A nanobody against the UPF0102 protein A3D03_05255

A proline at the start of a helix, with isoleucines and an arginine close by, marked the site chosen on the UPF0102 protein A3D03_05255 from the Microgenomates group. The structures and binding effects described here were all predicted by computation, and none was observed in an experiment.

Target sequence: MKSKNNLLLGRLGEKEAEKYLSSKNYKIIARNFRTRNGEIDIVAQESNILVFVEVKTRRNNKFGLPEEAITPWKIRALIRAAQYFLLTKNKLSSSYRIDVVSIKLDENDKPEQIKLYKNITL

Starting nanobody: EVQLVESGGGLVQPGGSLTLSCAASGSLANAFYLAWYRQAPGKKRELVAGIFRSGLANYADSVKGRFTISRDNAKNSVYLQMNSLRAEDTAVYYCAVDPLTISDYWHWGQGTLVTVSS

Predicted starting complex, target first:
Amino acid sequence: MKSKNNLLLGRLGEKEAEKYLSSKNYKIIARNFRTRNGEIDIVAQESNILVFVEVKTRRNNKFGLPEEAITPWKIRALIRAAQYFLLTKNKLSSSYRIDVVSIKLDENDKPEQIKLYKNITL
Amino acid sequence: EVQLVESGGGLVQPGGSLTLSCAASGSLANAFYLAWYRQAPGKKRELVAGIFRSGLANYADSVKGRFTISRDNAKNSVYLQMNSLRAEDTAVYYCAVDPLTISDYWHWGQGTLVTVSS
Repeated sequence: MKSKNNLLLGRLGEKEAEKYLSSKNYKIIARNFRTRNGEIDIVAQESNILVFVEVKTRRNNKFGLPEEAITPWKIRALIRAAQYFLLTKNKLSSSYRIDVVSIKLDENDKPEQIKLYKNITL
Repeated sequence: EVQLVESGGGLVQPGGSLTLSCAASGSLANAFYLAWYRQAPGKKRELVAGIFRSGLANYADSVKGRFTISRDNAKNSVYLQMNSLRAEDTAVYYCAVDPLTISDYWHWGQGTLVTVSS
């Protein structure tokens, strides 16, 4: 039951993150890009910069903020996955960055709070 | 080469507060991730809190709400404010830096002891 609810929660959060990023003039390029070393939740572009986005979502339970679950190891894995994406697209010289979208949902699965952390590796 | 020097450890009563400081020398003022780890006797070293260059911070579940990490780029320093200390917070606290260079070489301080005891 909890693991089924977590899958639904993650899908809802990614959907809300896409809407939010689009409203900030990001162009969504890919979703759930999988590699041996991990998955990229959203690949987007802002102006001429490729943006690899990690989405963290929680309901308004008593646990901490969604973004507090992000570790340096997860970000390093995301960097490796991003570099693989760039390799497969023959874009290794392209500018890129890592962004994090933190989404807290209310009891009706509506966004209560959305935070965007741009360029967390620089 | 980077050197890390922790300070601010000591003996404190349960419920008390301490501020740990870590001064970095060299070129790590804009490091990717600055962190505090701790190691209690007989335990593995564990992450306590970390802060990315962007200001995004993360915390171990056991310290959330009690500890706050911050960084001061002008002083090339990272801080850990520890409130509501408990006996289980007793450990040697280490400052650590992940520079996110191609060499992936982590830098660690010597540690500062925090003892929480009545």

Residues are numbered sequentially along each chain, not by an antibody scheme. In the starting model, the nanobody's Phe32 and Tyr33 (CDR1) and Phe52 (CDR2) gathered around that proline, target Pro72. From CDR3, Asp98 and Asp104 formed salt bridges with target Arg76, and Leu100 lay against the same arginine. Each design was made from the best one so far, called the parent, and compared with it.

1. Phe32Ala was predicted to bind better and became the parent. The CDR1 phenylalanine had touched target Pro72, Ile75 and Thr121, whereas alanine reached only Thr121. Nearby, the nanobody's Leu100 gained contact with target Pro72 and left Ile79, while its Phe52 lost contact with the proline. Removing the ring may have let the neighboring side chains settle more favorably.

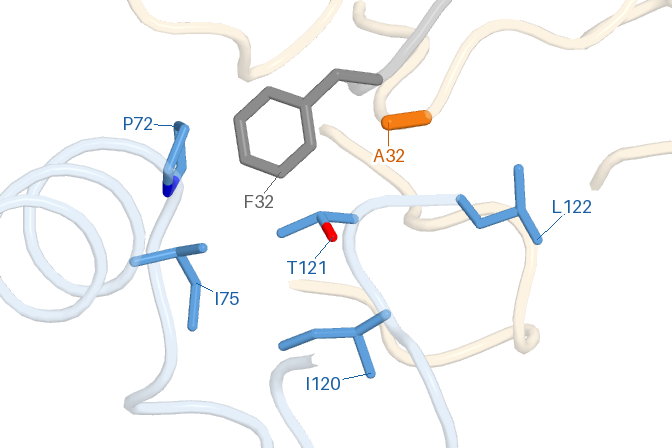
Phe32Ala, with the old side chain in gray, the new one in orange, and target Pro72, Ile75, Ile120, Thr121 and Leu122 in blue. Only one of the repeated predictions is pictured each time, with dashes for its possible hydrogen bonds; the description keeps to bonds found in a majority of the models.

2. Ala32Trp left predicted binding about the same, so alanine stayed. Tryptophan reached target Pro72 and Ile75 as well as Thr121, and hydrogen-bonded to the backbone of Ile120. The nanobody's Phe52 returned to the proline and its Leu100 withdrew from it. The added contacts apparently did no more than balance the cost of accommodating the indole.

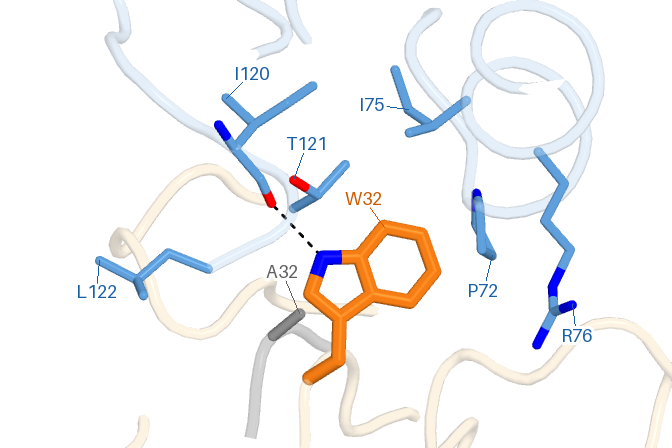
Ala32Trp among target Pro72, Ile75, Arg76, Ile120, Thr121 and Leu122.

3. With Leu100Gly, the nanobody was predicted to bind far more weakly. In the parent, this CDR3 leucine rested against target Pro72, Ile75, Arg76 and Thr121. The mutant could not be placed reliably on the target. Glycine removes a nonpolar side chain and frees the backbone, and either effect could have contributed.

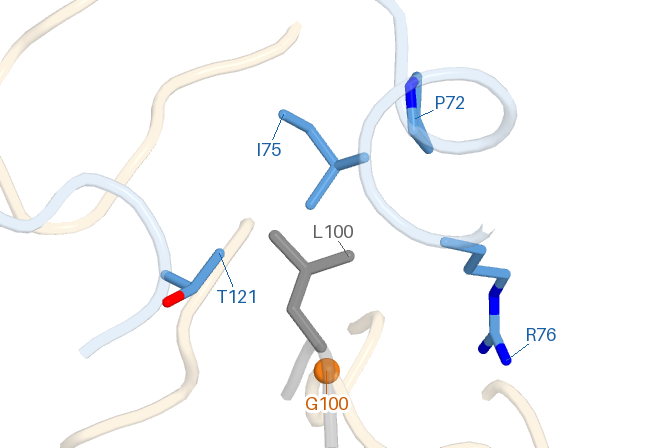
Leu100Gly beside target Pro72, Ile75, Arg76 and Thr121.

4. Leu56Arg + Thr101Asn was predicted to diminish binding greatly. Leu56 in CDR2 had lain against target Glu67, Ile70 and Tyr117, and Thr101 in CDR3 had made a backbone hydrogen bond to target Arg76. No dependable complex emerged. A charged group may have fitted poorly in the leucine's partly nonpolar setting, but this design could not separate the two mutations.

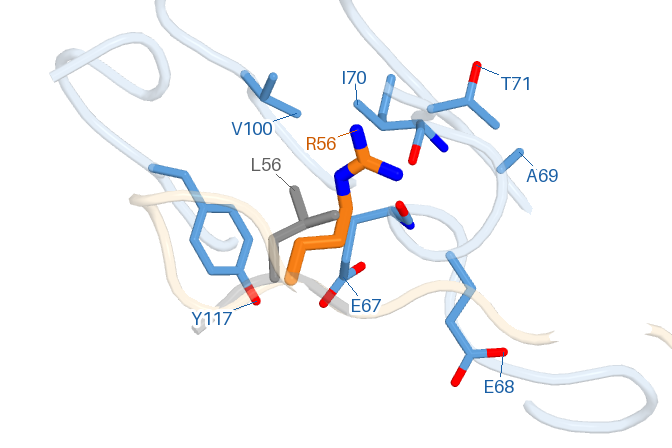
Leu56Arg, with the variant laid onto the earlier design's pose, near target Glu67, Ile70, Val100 and Tyr117.

5. The CDR2 mutation Asn58Asp was predicted to be harmful. In the parent, the asparagine only grazed target Glu68, Ile70, Thr71 and Pro72. Aspartate settled against target Ala69, and the nanobody's Leu56 lost touch with target Glu67. Since the two side chains are similar in shape, a plausible cause was the new negative charge near the target's glutamates.

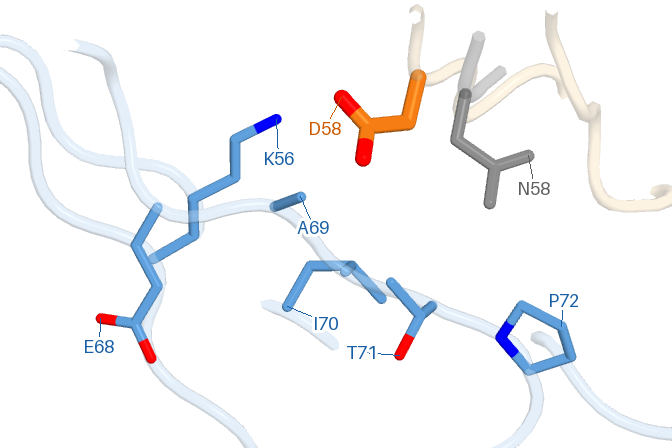
Asn58Asp with target Lys56 and the stretch from Glu68 to Pro72.

6. Leu100Asn was predicted to bind far worse. The model offered no trustworthy arrangement to replace the leucine's contacts with target Pro72, Ile75, Arg76 and Thr121. Asparagine is branched like leucine and only somewhat smaller, but it is polar. Taken with the glycine result, this suggested that the position needed nonpolar bulk.

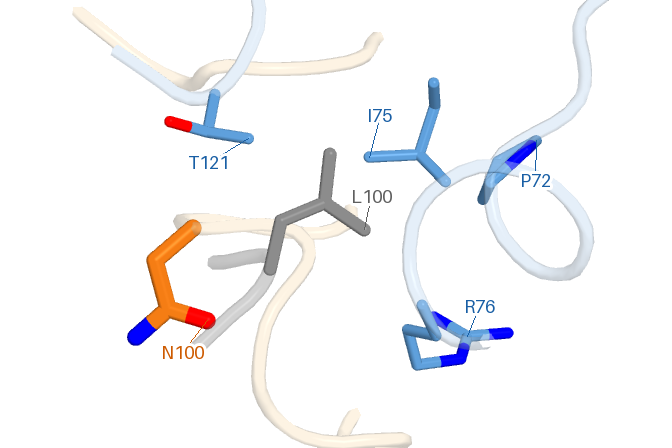
Leu100Asn with target Pro72, Ile75, Arg76 and Thr121.

7. For Tyr33Arg, the prediction was weaker binding. The CDR1 tyrosine had rested on target Pro72, a common pairing in which an aromatic face meets the C–H groups of the proline ring. The mutant's position on the target was uncertain, but a flexible, charged side chain was probably a poor substitute for that face.

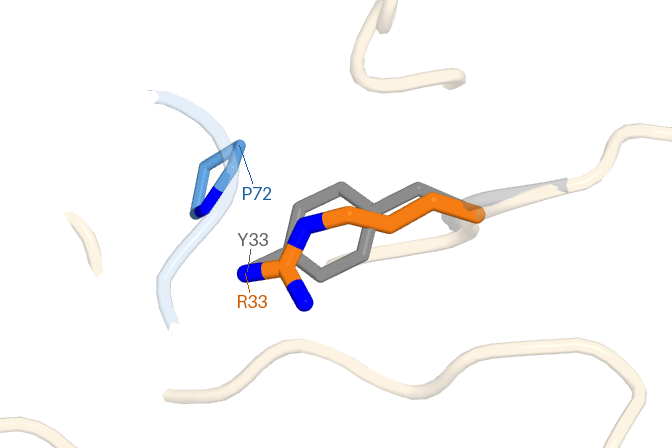
Tyr33Arg beside target Pro72.

8. Ala32Tyr was predicted to be very harmful. Alanine had made a small contact with target Thr121, and the tyrosine design yielded no reliable complex. Size alone could not explain this, because the larger tryptophan had been tolerated. The hydroxyl may have been awkward to accommodate, although there were no contacts from which to judge.

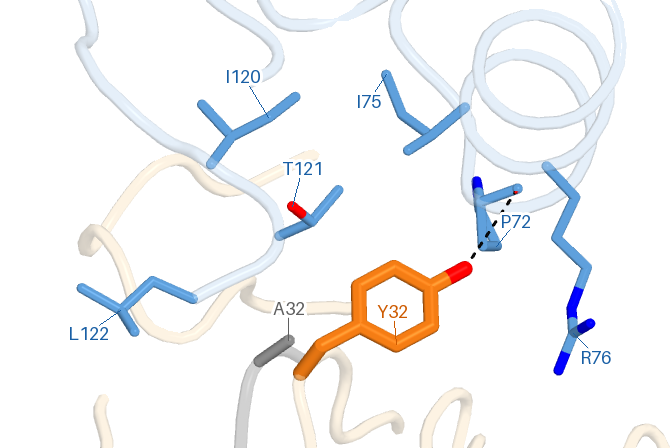
Ala32Tyr among target Pro72, Ile75, Arg76, Ile120, Thr121 and Leu122.

9. The CDR3 pair Pro99Gln + Asp104Leu was predicted to be harmless but no help, and it was not kept. In the parent, Pro99 only brushed target Thr121, and Asp104 had just a marginal contact with target Arg76. Glutamine found no lasting partner, while leucine leaned on the arginine. Both positions seemed permissive, unless opposing effects had cancelled.

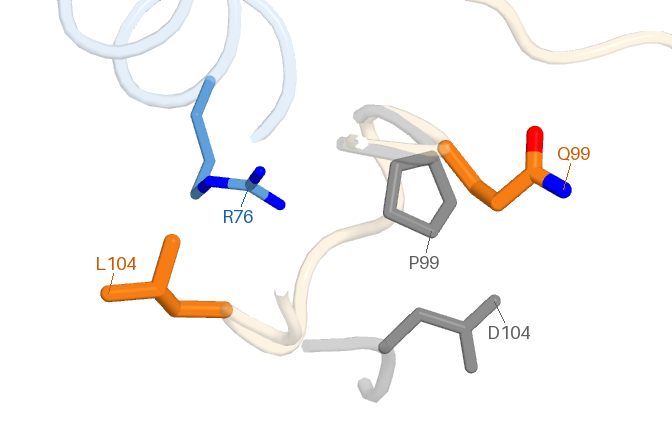
Pro99Gln + Asp104Leu, with the old binder laid onto the new pose, near target Arg76.

10. Tyr33Phe was predicted to diminish binding. Phenylalanine lay against target Pro72 just as tyrosine had, so the contacts did not explain the loss. The residues differ only by a hydroxyl, which may have helped to orient the ring or support the nanobody's own loops.

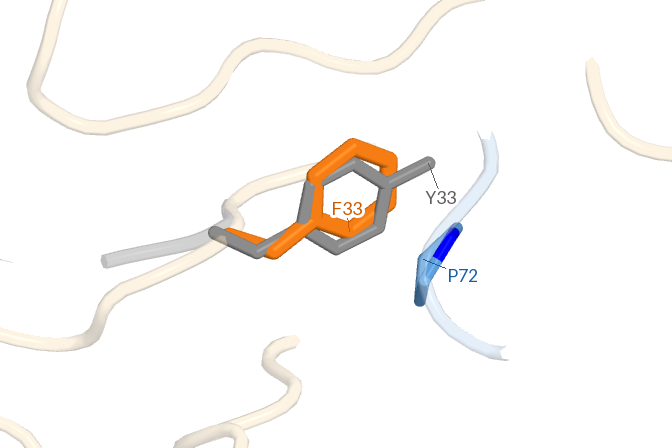
Tyr33Phe next to target Pro72.

11. Tyr33Trp + Thr101Gly was predicted to bind much more weakly. The pair altered both the ring on target Pro72 and the residue whose backbone bonded to target Arg76, and no binding geometry could be assigned with confidence. Crowding by the indole and loosening of CDR3 were both possible, but neither was isolated.

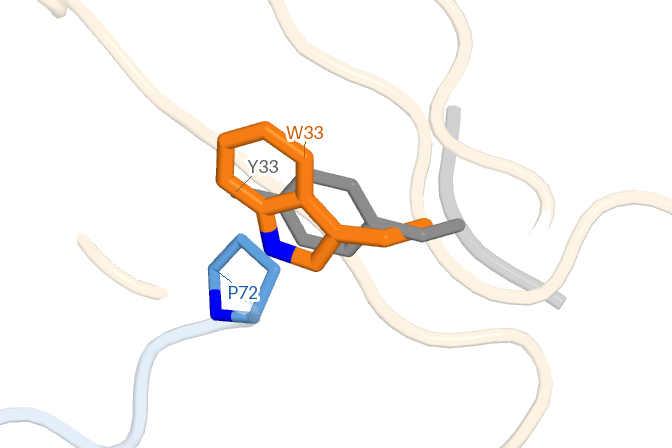
Tyr33Trp with target Pro72.

12. On its own, Thr101Asn was predicted to bind worse. The backbone hydrogen bond to target Arg76 disappeared, and asparagine made no persistent contact in its place. The β-branched threonine had perhaps held the loop in a suitable shape. The loss was smaller than in design 4, implying that Leu56Arg had added harm there.

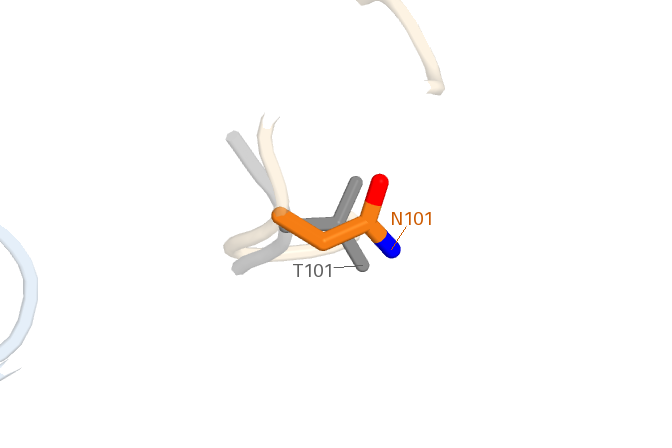
Thr101Asn, with no target residue close enough to be drawn.

13. A large drop in binding was predicted for Tyr33Ile + Thr101Gln. The parent's residues had touched target Pro72 and Arg76 respectively, but the mutant complex was too uncertain to interpret. Both positions had already been sensitive to single mutations, so either change could have been responsible.

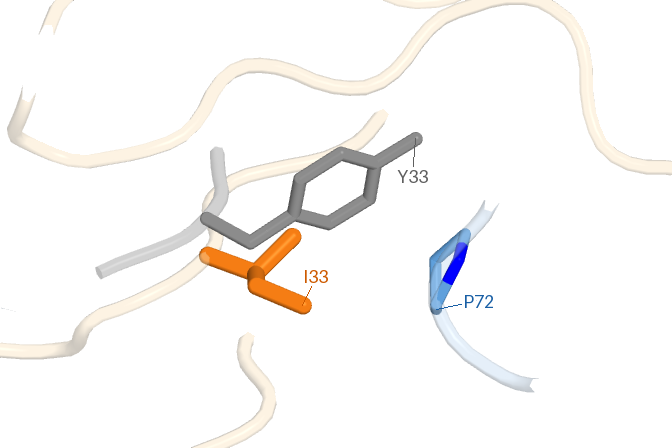
The Tyr33Ile mutation of this pair, beside target Pro72.

14. Tyr33Gly was predicted to bind far worse. Glycine left no side chain to cover target Pro72, and the nanobody found no well-defined place on the target. The penalty exceeded those for phenylalanine and arginine, which had at least retained a broad, flat group that might lie against the proline.

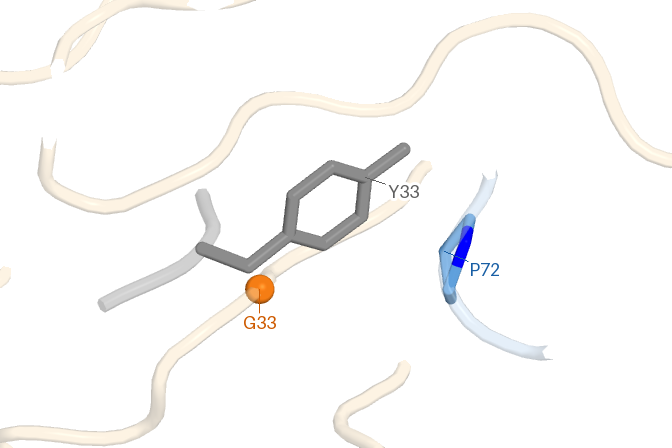
Tyr33Gly near target Pro72.

15. Tyr33Ile alone was predicted to diminish binding severely. Again no credible arrangement replaced the tyrosine's contact with target Pro72. Nonpolar character was evidently not enough, perhaps because a short, branched side chain lacked the ring's reach and flatness. This mutation was sufficient to produce a large loss like that of design 13.

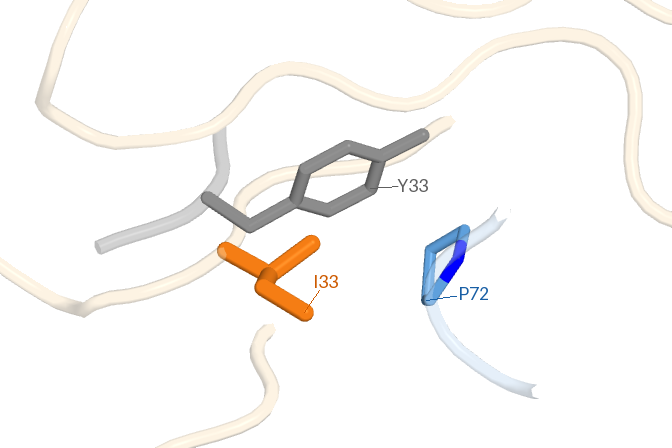
Tyr33Ile with target Pro72.

16. Asp98Glu was predicted to boost binding, and this design became the parent. The CDR3 glutamate kept the salt bridge with target Arg76 and also touched Pro72. The backbone hydrogen bond to the arginine passed from the nanobody's Thr101 to its Pro99. The extra methylene seemingly added contact with the target's proline without sacrificing the charge pair.

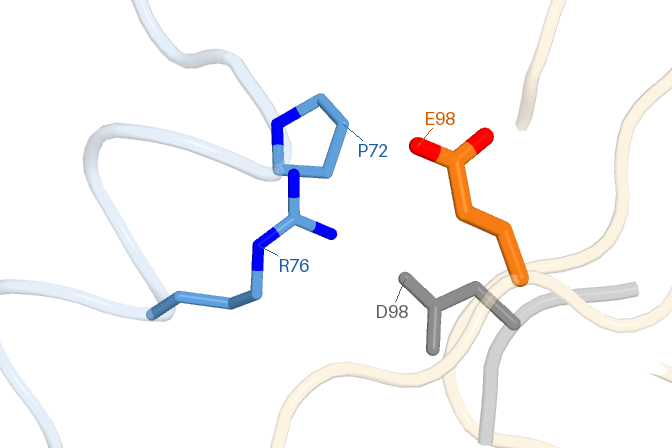
Asp98Glu with target Pro72 and Arg76.

17. With Ser54Val + Ser103Arg, the nanobody was predicted to bind more tightly, and both mutations were kept. Serine in CDR2 had touched target Ile120, and valine reached Tyr117 as well. The nanobody's Phe52 and Asn58 gained contact with target Thr71, while its Leu56 left target Glu67. Position 103 in CDR3 had no stable target contact before or after. The valine's nonpolar contacts offered the more direct explanation, but neither mutation was tried alone.

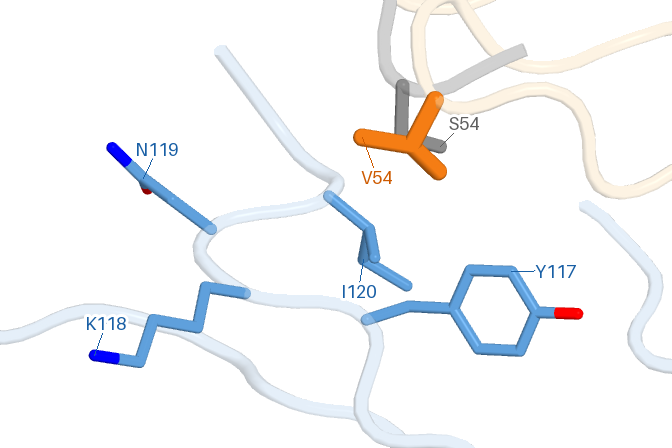
Ser54Val beside target Tyr117, Lys118, Asn119 and Ile120.

Design 17 was the best overall, carrying Phe32Ala + Ser54Val + Asp98Glu + Ser103Arg. It was predicted to bind far better than the starting nanobody, and its interface was modelled with moderate confidence.

Final nanobody: EVQLVESGGGLVQPGGSLTLSCAASGSLANAAYLAWYRQAPGKKRELVAGIFRVGLANYADSVKGRFTISRDNAKNSVYLQMNSLRAEDTAVYYCAVEPLTIRDYWHWGQGTLVTVSS

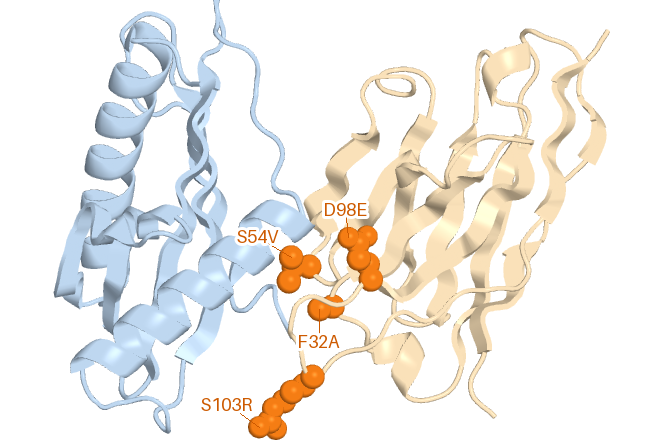
The whole final complex, with the target in pale blue, the nanobody in pale orange and the side chains that differ from the start as orange spheres.

The predictions favored a binder that enclosed target Pro72 and paired with target Arg76. On the nanobody, this meant tyrosine at position 33, where every replacement did worse, and nonpolar leucine at 100. Glutamate at 98 served both target residues, and a CDR3 backbone hydrogen bond gave the arginine a second partner. Position 32 did not need a ring, as alanine matched tryptophan and surpassed phenylalanine and tyrosine.

The favored CDR2 supplied a second, largely nonpolar patch. Its Phe52 lay on target Ile70, Thr71 and Ile75, its Leu56 on target Val100 and Tyr117, and its Val54 on target Tyr117 and Ile120, although the valine's benefit was never separated from that of the nanobody's Arg103. The changes to avoid in the binder, according to the predictions, were replacement of Tyr33, glycine or a small polar residue at 100, tyrosine at 32, aspartate at 58, asparagine at 101 and probably arginine at 56.